The target was a putative N-acetyltransferase from Rubrivivax.

Target sequence: MPDRAPLLATRPATEQDLPWLALLRHGPDAAPPDGEALAALRVLLDGGAIVLVDGLPGGLLRVHRGSRDWAIQQVQLLPQYRRAGIGSRLIAEVLAEARRDGARVSLSVLKTNPALSLYERLGFTITAECENGYSMRAV

Starting nanobody (VHH), numbered sequentially along the chain: EVQLVESGGGLVQAGGSLGLSCSASGLSYFNPESGWYRQAPGKQREFVARIFFGGFTNYADTVKGRFTISRDNAKNTVYLQMNSLKPEDTAVYYCSSNVDLGDYYWGQGTLVTVSS

Backbone model:
């Protein structure tokens, strides 16, 4: 039987996803979010998409889509999905989408982040640097 | 571990100006995206402005042209200059920032009151 990579899709995050997003960020034992915690989580709906792995919620992808400049804001996956190249497939799809729209994509990363080499392989190059981090861009 | 502290809030007359700052502390702090949000009593928290590490900015339509976000990377500080203030700008202003592509951190907020 040939290998089968998991089916990946995204859908816009909605108010109904907030309890799940709390679990994604704080773990399965997180208390239900209340007033201030809920207000902070609601911000994730702006540009936020639920990552579906074989139809099941598996992560959050947030992208700011400007007219010519897109920025990847968040890529967070449940622990069981942090392998098998799912993160790189998500970022590659954002790049493909941006290319179709004539936009360039940026992200920022700590210099110590082990994913730095992955971003370089996906076509990102460093465009700015500070003491602790890089801004990177792909066309 | 990351701590954000807003300052600069207060009472100001309509038409006036006020500058907010957000200082960040924490080991190996780096904020790829920083932003300001505000929440008026009884309202949802709404986006005001954001700045990405590379320098480009994005504003809510309701503040465009009146508010300016900026950052000083050497001081780990983000600023919000608010001009031509209106009573509708009255709110608690919160700064936010993330580290890498992960969690966002929030300050406890600073109150801005714009009197007519």
């Amino acid at each position: 039987m040939p290998d089968r990579a998991p089916l990946l899709a995204t859908r816009p995050a909605t108010e109904q996803d907030l309890p799940w997003l709390a679990l994604l960020r704080h773990g399965p034992d997180a208390a239900p979010p209340d007033g201030e915690a809920l207000a902070a989580l609601r911000v994730l709906l702006d540009g936020g998409a639920i990552v579906l792995v074989d139809g099941l919620p598996g992560g959050l992808l947030r992208v700011h889509r400007g007219s010519r400049d897109w920025a990847i804001q968040q890529v967070q996956l449940l622990p069981q999905y942090r392998r098998a190249g799912i993160g790189s497939r998500l970022i590659a799809e954002v790049l493909a989408e941006a290319r179709r729209d004539g936009a360039r994509v940026s992200l920022s990363v700590l210099k110590t982040n082990p994913a730095l080499s992955l971003y370089e392989r996906l076509g990102f190059t460093i465009t700015a640097e500070c003491e602790n981090g890089y801004s990177m861009r792909a066309v | 571990e990351v701590q954000l502290v807003e300052s600069g809030g207060g009472l100001v007359q309509a038409g006036g100006s006020l500058g907010l700052s957000c200082s960040a502390s924490g080991l190996s702090y780096f904020n790829p995206e920083s932003g300001w949000y505000r929440q008026a009593p009884g309202k949802q928290r709404e986006f005001v402005a954001r700045i990405f590490f590379g320098g480009f900015t994005n504003y809510a339509d309701t503040v465009k042209g009146r508010f300016t976000i900026s950052r000083d990377n050497a001081k780990n500080t983000v600023y919000l200059q608010m001009n031509s203030l209106k009573p509708e700008d009255t709110a608690v202003y919160y700064c936010s920032s993330n580290v890498d592509l992960g969690d966002y951190y929030w300050g406890q907020g600073t109150l801005v009151t714009v009197s007519s």

All structures and effects on binding here were computed rather than measured, with each outcome reflecting how a structure prediction model judged the interface.

The first mutant, D103E in CDR3, ranked about level with the starting design. The binder's Asp103 had formed a salt bridge with target Arg25 and a hydrogen bond to Gln76. Glutamate kept the charge but, being one methylene longer, settled on no consistent partner. New contacts nearby may have compensated: binder Leu101 packed against target Val109 and Tyr119, and the backbone of binder Gly102 bonded to Arg25. The starting design remained the current lead.

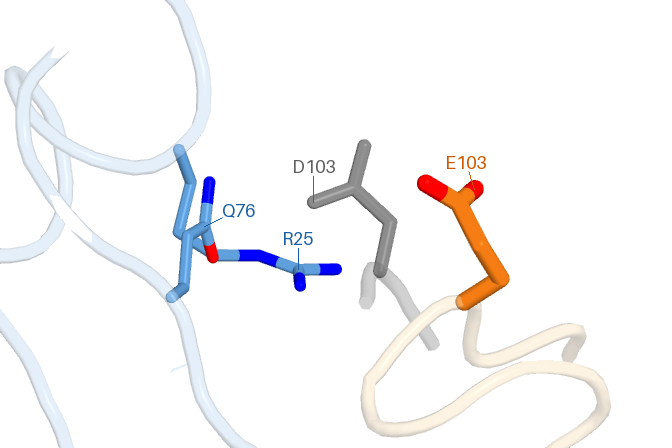
D103E, with the old side chain in gray, the new one in orange, and target Arg25 and Gln76 in blue. These views use one predicted model apiece and draw its polar contacts as dashes; the discussion ignores those that don't recur across predictions.

N98L, also in CDR3, made predicted binding far weaker. Asn98 had hydrogen-bonded to the backbone of target Gln73, in a strand, whereas leucine only grazed that residue. Binder Glu33 also stopped packing against Gln73. Leucine is close to asparagine in size but has no polar group, so the missing hydrogen bond was the likely cost.

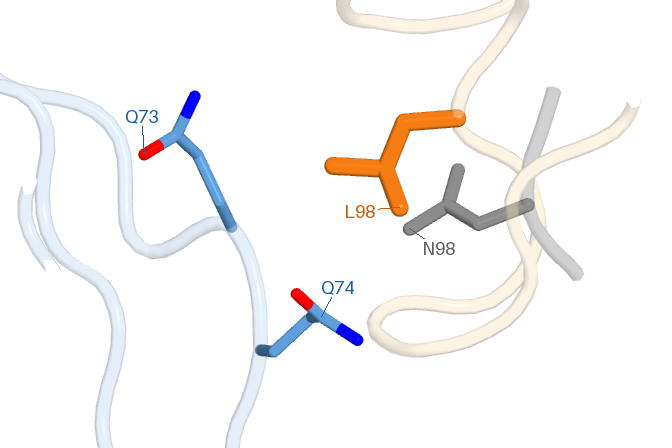
N98L beside target Gln73 and Gln74.

With L101F, further along CDR3, the design ranked lower. Leu101 had rested against target Ile72 and Gln74 while pairing backbone to backbone with Val75. Phenylalanine lost that arrangement and made only glancing contact with target Arg25, Gln74 and Gln76. The ring was probably too bulky to let the loop lie close along the target strand, so a side-chain change cost a main-chain bond.

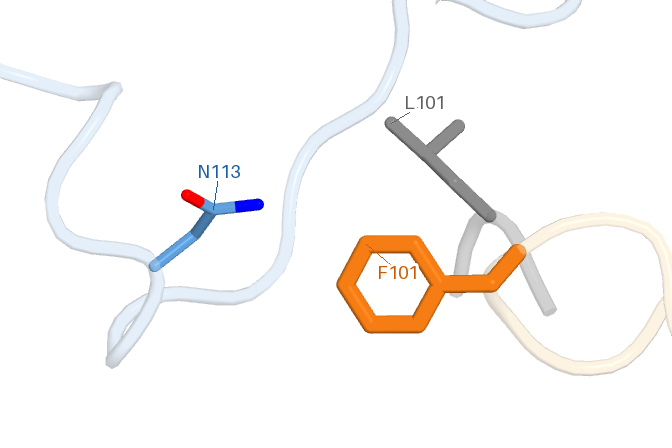
L101F and target Asn113, with the old binder superimposed on the new pose.

The CDR2 substitution G54D ranked below the current lead. Gly54 had merely brushed target Ser135, while aspartate packed against and hydrogen-bonded to Thr127 and formed a salt bridge with Arg137. Its neighbors rearranged, however. Binder Arg50 gave up its salt bridge with target Asp46 and engaged Gln73, which binder Phe52 no longer packed against. Those shifts, or the loss of glycine's flexibility, may have outweighed an attractive new charge pair.

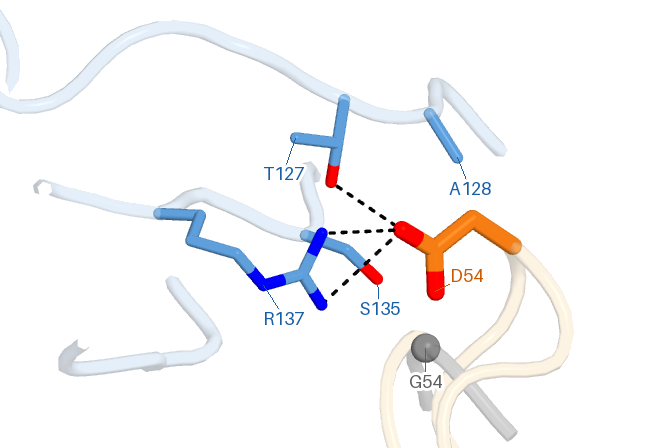
G54D among target Thr127, Ala128, Ser135 and Arg137.

Predicted binding was weaker for N98D in CDR3. Aspartate has nearly the shape of asparagine, yet it lost the bond to the target Gln73 backbone and found no stable replacement. Binder Asp100 also lost its hydrogen bond to target Asn113. This suggested that position 98 needed a hydrogen-bond donor, which an amide supplies and neither a carboxylate nor leucine's side chain can.

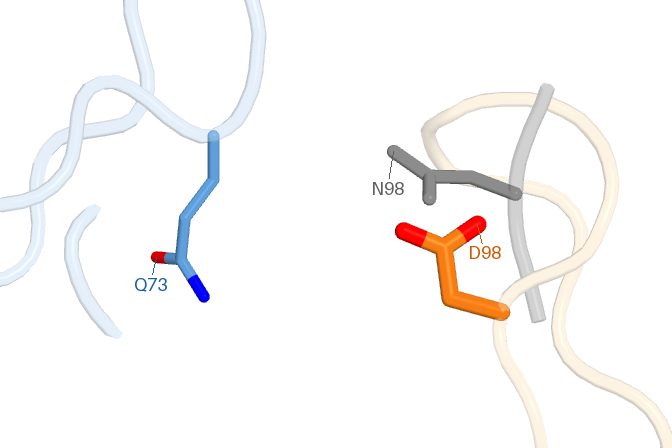
N98D next to target Gln73.

N98F, at the same position, ranked far lower. The model could not place this mutant on the target reliably, so there were no new contacts to compare. A large ring with no donor was presumably a poor fit where asparagine had reached the target backbone.

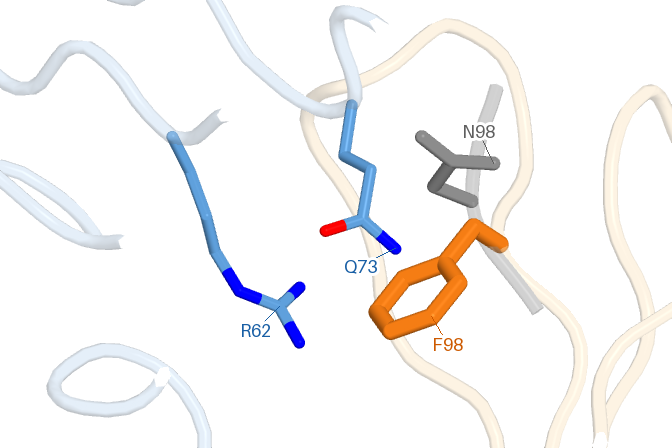
N98F with target Arg62 and Gln73.

Combining F53H and F56T in CDR2 gave much weaker predicted binding. In the current lead, Phe53 lay against target Ala128, Glu129, Cys130 and Ser135, and Phe56 against His64 and Asp69. The mutant had no dependable binding pose. Both substitutions replaced a hydrophobic ring with something smaller and more polar, but this pair could not show how much each mattered.

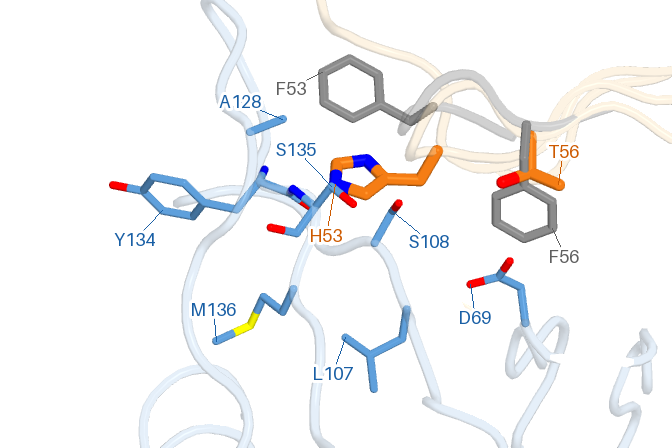
The F53H and F56T mutant laid onto the earlier design's pose, near target residues including Asp69, Ala128 and Ser135.

F53L ranked lower than the current lead. Leucine kept this CDR2 position's packing against target Ala128 and Ser135 but no longer reached Glu129 or Cys130, and covering less of the same patch may have been the cost. Binder Asp103 also lost its bonds to target Arg25 and Gln76, although D103E had shown that such a loss need not lower the ranking.

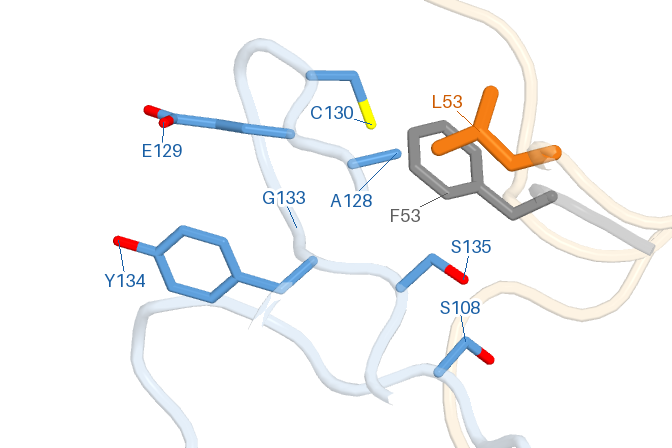
F53L against the target patch around Ala128, Glu129, Cys130 and Ser135.

In CDR3, G102N weakened predicted binding sharply. The backbone of Gly102 had hydrogen-bonded to target Gln74, whereas asparagine only skimmed Arg25 and the stretch from Gln74 to Gln76. On either side, binder Asp100 lost its bond to target Asn113, and binder Asp103 let go of Arg25 and Gln76. Adding a side chain seemed to disturb how the whole loop sat.

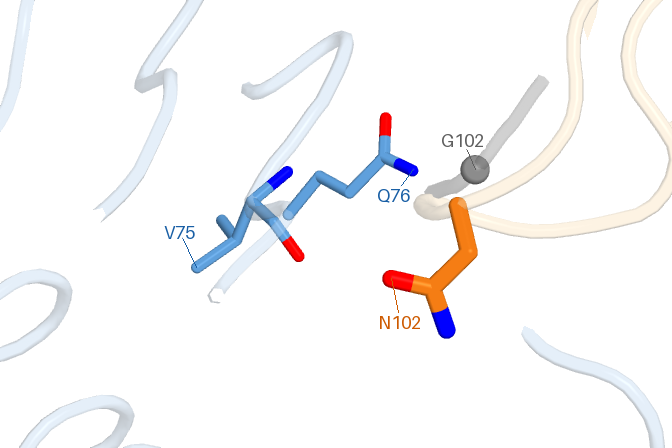
G102N alongside target Val75 and Gln76.

The D100E mutant, in the same loop, ranked far below the current lead. Asp100 had packed against target Leu110 and Asn113, hydrogen-bonding to the backbone of the former and also to the latter. With glutamate, no trustworthy pose emerged. Since the charge was unchanged, the likely issue was reach, with the extra methylene carrying the carboxylate past its partners.

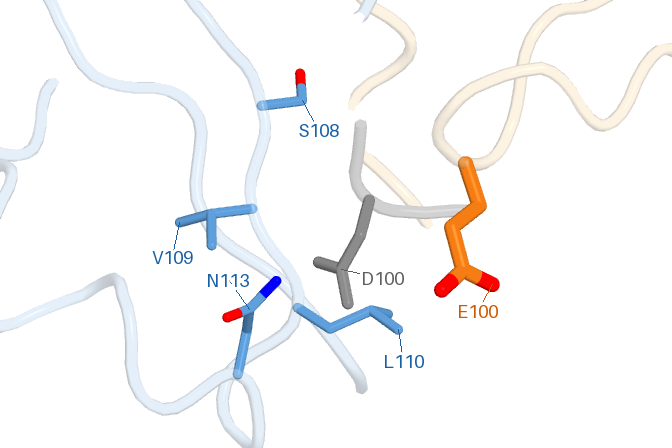
D100E near target Ser108, Val109, Leu110 and Asn113.

On its own, F56T made predicted binding far weaker. The CDR2 ring that had covered target His64 and Asp69 was gone, and the model could not settle on a placement. Small, branched threonine probably could not replace that broad surface. This substitution was enough to produce a large drop like the double mutant's, leaving the effect of F53H unknown.

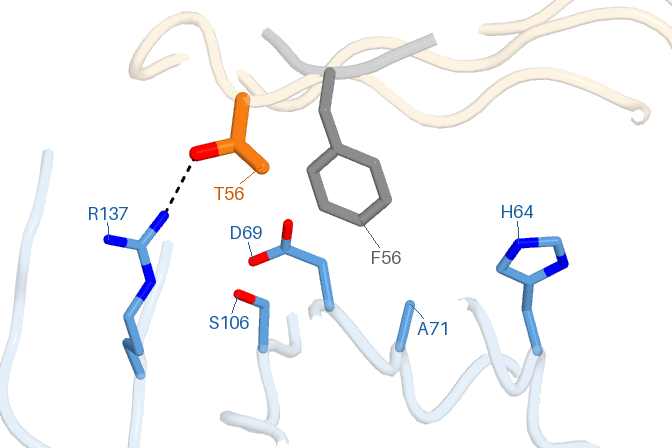
F56T with target His64, Asp69, Ala71, Ser106 and Arg137.

G102E in CDR3 ranked much lower. Like asparagine, glutamate lost the backbone bond to target Gln74 and sat only loosely by Gln74, Val75 and Gln76. Binder Asp103 again lost its hydrogen bond to Gln76. Similar results from a neutral and a charged side chain pointed to a need for glycine's small size or backbone freedom.

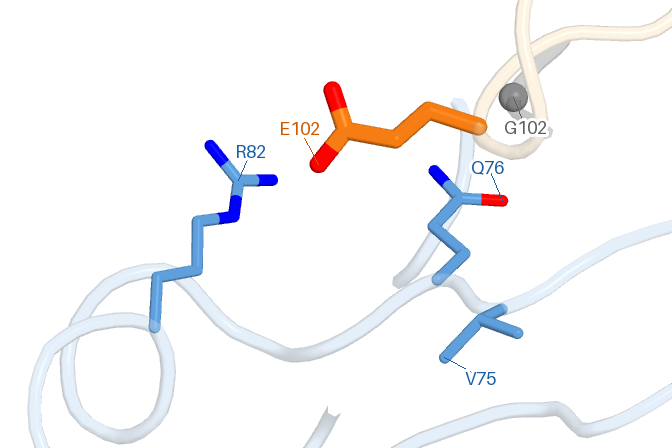
G102E near target Val75, Gln76 and Arg82.

F53P in CDR2 ranked higher and became the current lead. Proline gave up phenylalanine's contacts with target Ala128, Glu129, Cys130 and Ser135 and packed against Leu107, in a strand. Binder Leu101 gained contact with target Gln73, while binder Phe30 traded target Val109 and Leu110 for Tyr134. Leucine at position 53 had simply held less of the old patch, whereas proline found a different partner and may also have stiffened the loop in a useful shape.

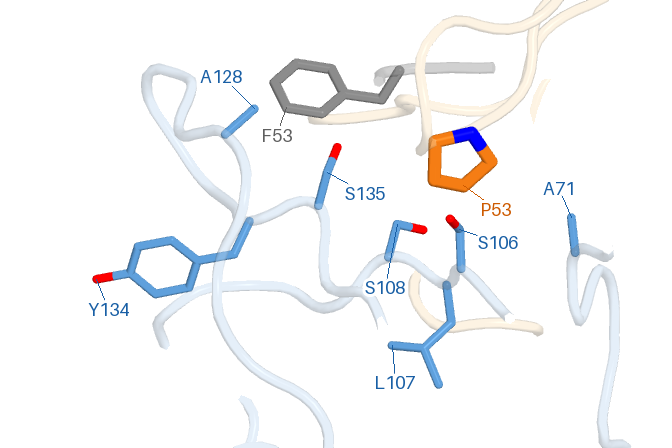
F53P among target residues including Leu107, Ser108, Ala128 and Ser135.

Adding N58D in CDR2 strengthened predicted binding, and it was carried forward with F53P. Both asparagine and aspartate packed against target His64, so the direct contacts did not explain the gain. The negative charge might have suited the histidine, though no salt bridge appeared. Elsewhere, binder Pro53 picked up packing against target Ser108 as binder Pro32 lost it, and binder Phe30 returned from target Tyr134 to Leu110.

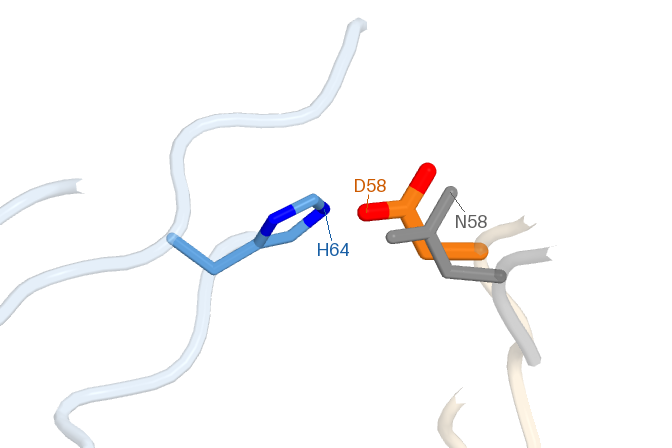
N58D beside target His64.

P32N in CDR1 and Y104L in CDR3, made together, ranked higher than the current lead, and both were kept. Pro32 had only brushed target Ser108. Asn32 hydrogen-bonded to the backbones of target Ile72, Gln73 and Ser108, and further engaged Ser108 through both its side chain and its own backbone. Unlike proline, asparagine has a backbone NH and an amide that can donate and accept, which suits exposed polar groups on strands.

Tyr104, meanwhile, had packed against target Gln74 and hydrogen-bonded to Arg62 and, through its backbone, to Arg25. Leucine touched these residues only lightly, along with Val43 and Leu44, and binder Glu33 gained a salt bridge with Arg62. The Asn32 network was a plausible source of the gain, but neither substitution was tested alone, so the credit stayed with the pair.

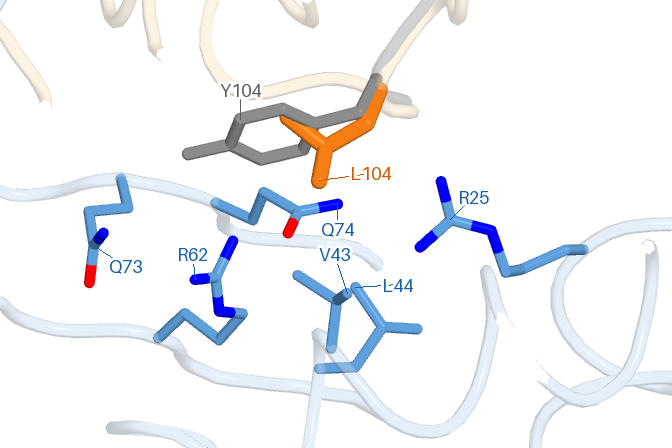
Y104L surrounded by target Arg25, Val43, Leu44, Arg62, Gln73 and Gln74.

That mutant was the best design overall. It carried P32N, F53P, N58D and Y104L, ranked far higher than the starting nanobody, and had a confidently predicted interface.

Final sequence: EVQLVESGGGLVQAGGSLGLSCSASGLSYFNNESGWYRQAPGKQREFVARIFPGGFTDYADTVKGRFTISRDNAKNTVYLQMNSLKPEDTAVYYCSSNVDLGDLYWGQGTLVTVSS

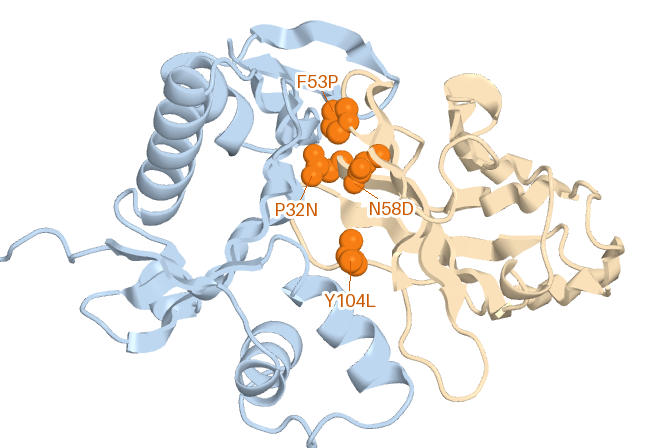
The whole final complex, with the target in pale blue, the binder in pale orange, and the side chains that differ from the start as orange spheres.

Taken together, the predictions favored a binder that fitted closely against the target's strands at Ile72 to Gln76 and Leu107 to Leu110 and hydrogen-bonded to their backbones. In the binder's CDR3, that meant an amide at Asn98, a short carboxylate at Asp100, an aliphatic side chain at Leu101 and glycine at 102, while position 103 tolerated either acidic residue. In CDR2, they favored proline at 53, glycine at 54, an aromatic ring at 56 and aspartate at 58. Asn32 and Leu104 were favored as a pair. The binder's framework also met a target helix, with Tyr37 and Trp106 against target Val43 and Arg45 paired with target Glu36, though no mutant tested those contacts.

The changes to avoid, by these predictions, were removing the donor at 98, lengthening the acid at 100, adding bulk at 101 or 102, and shrinking Phe56 to a small polar residue. A new salt bridge, as at position 54, did not guarantee stronger predicted binding when the contacts around it shifted.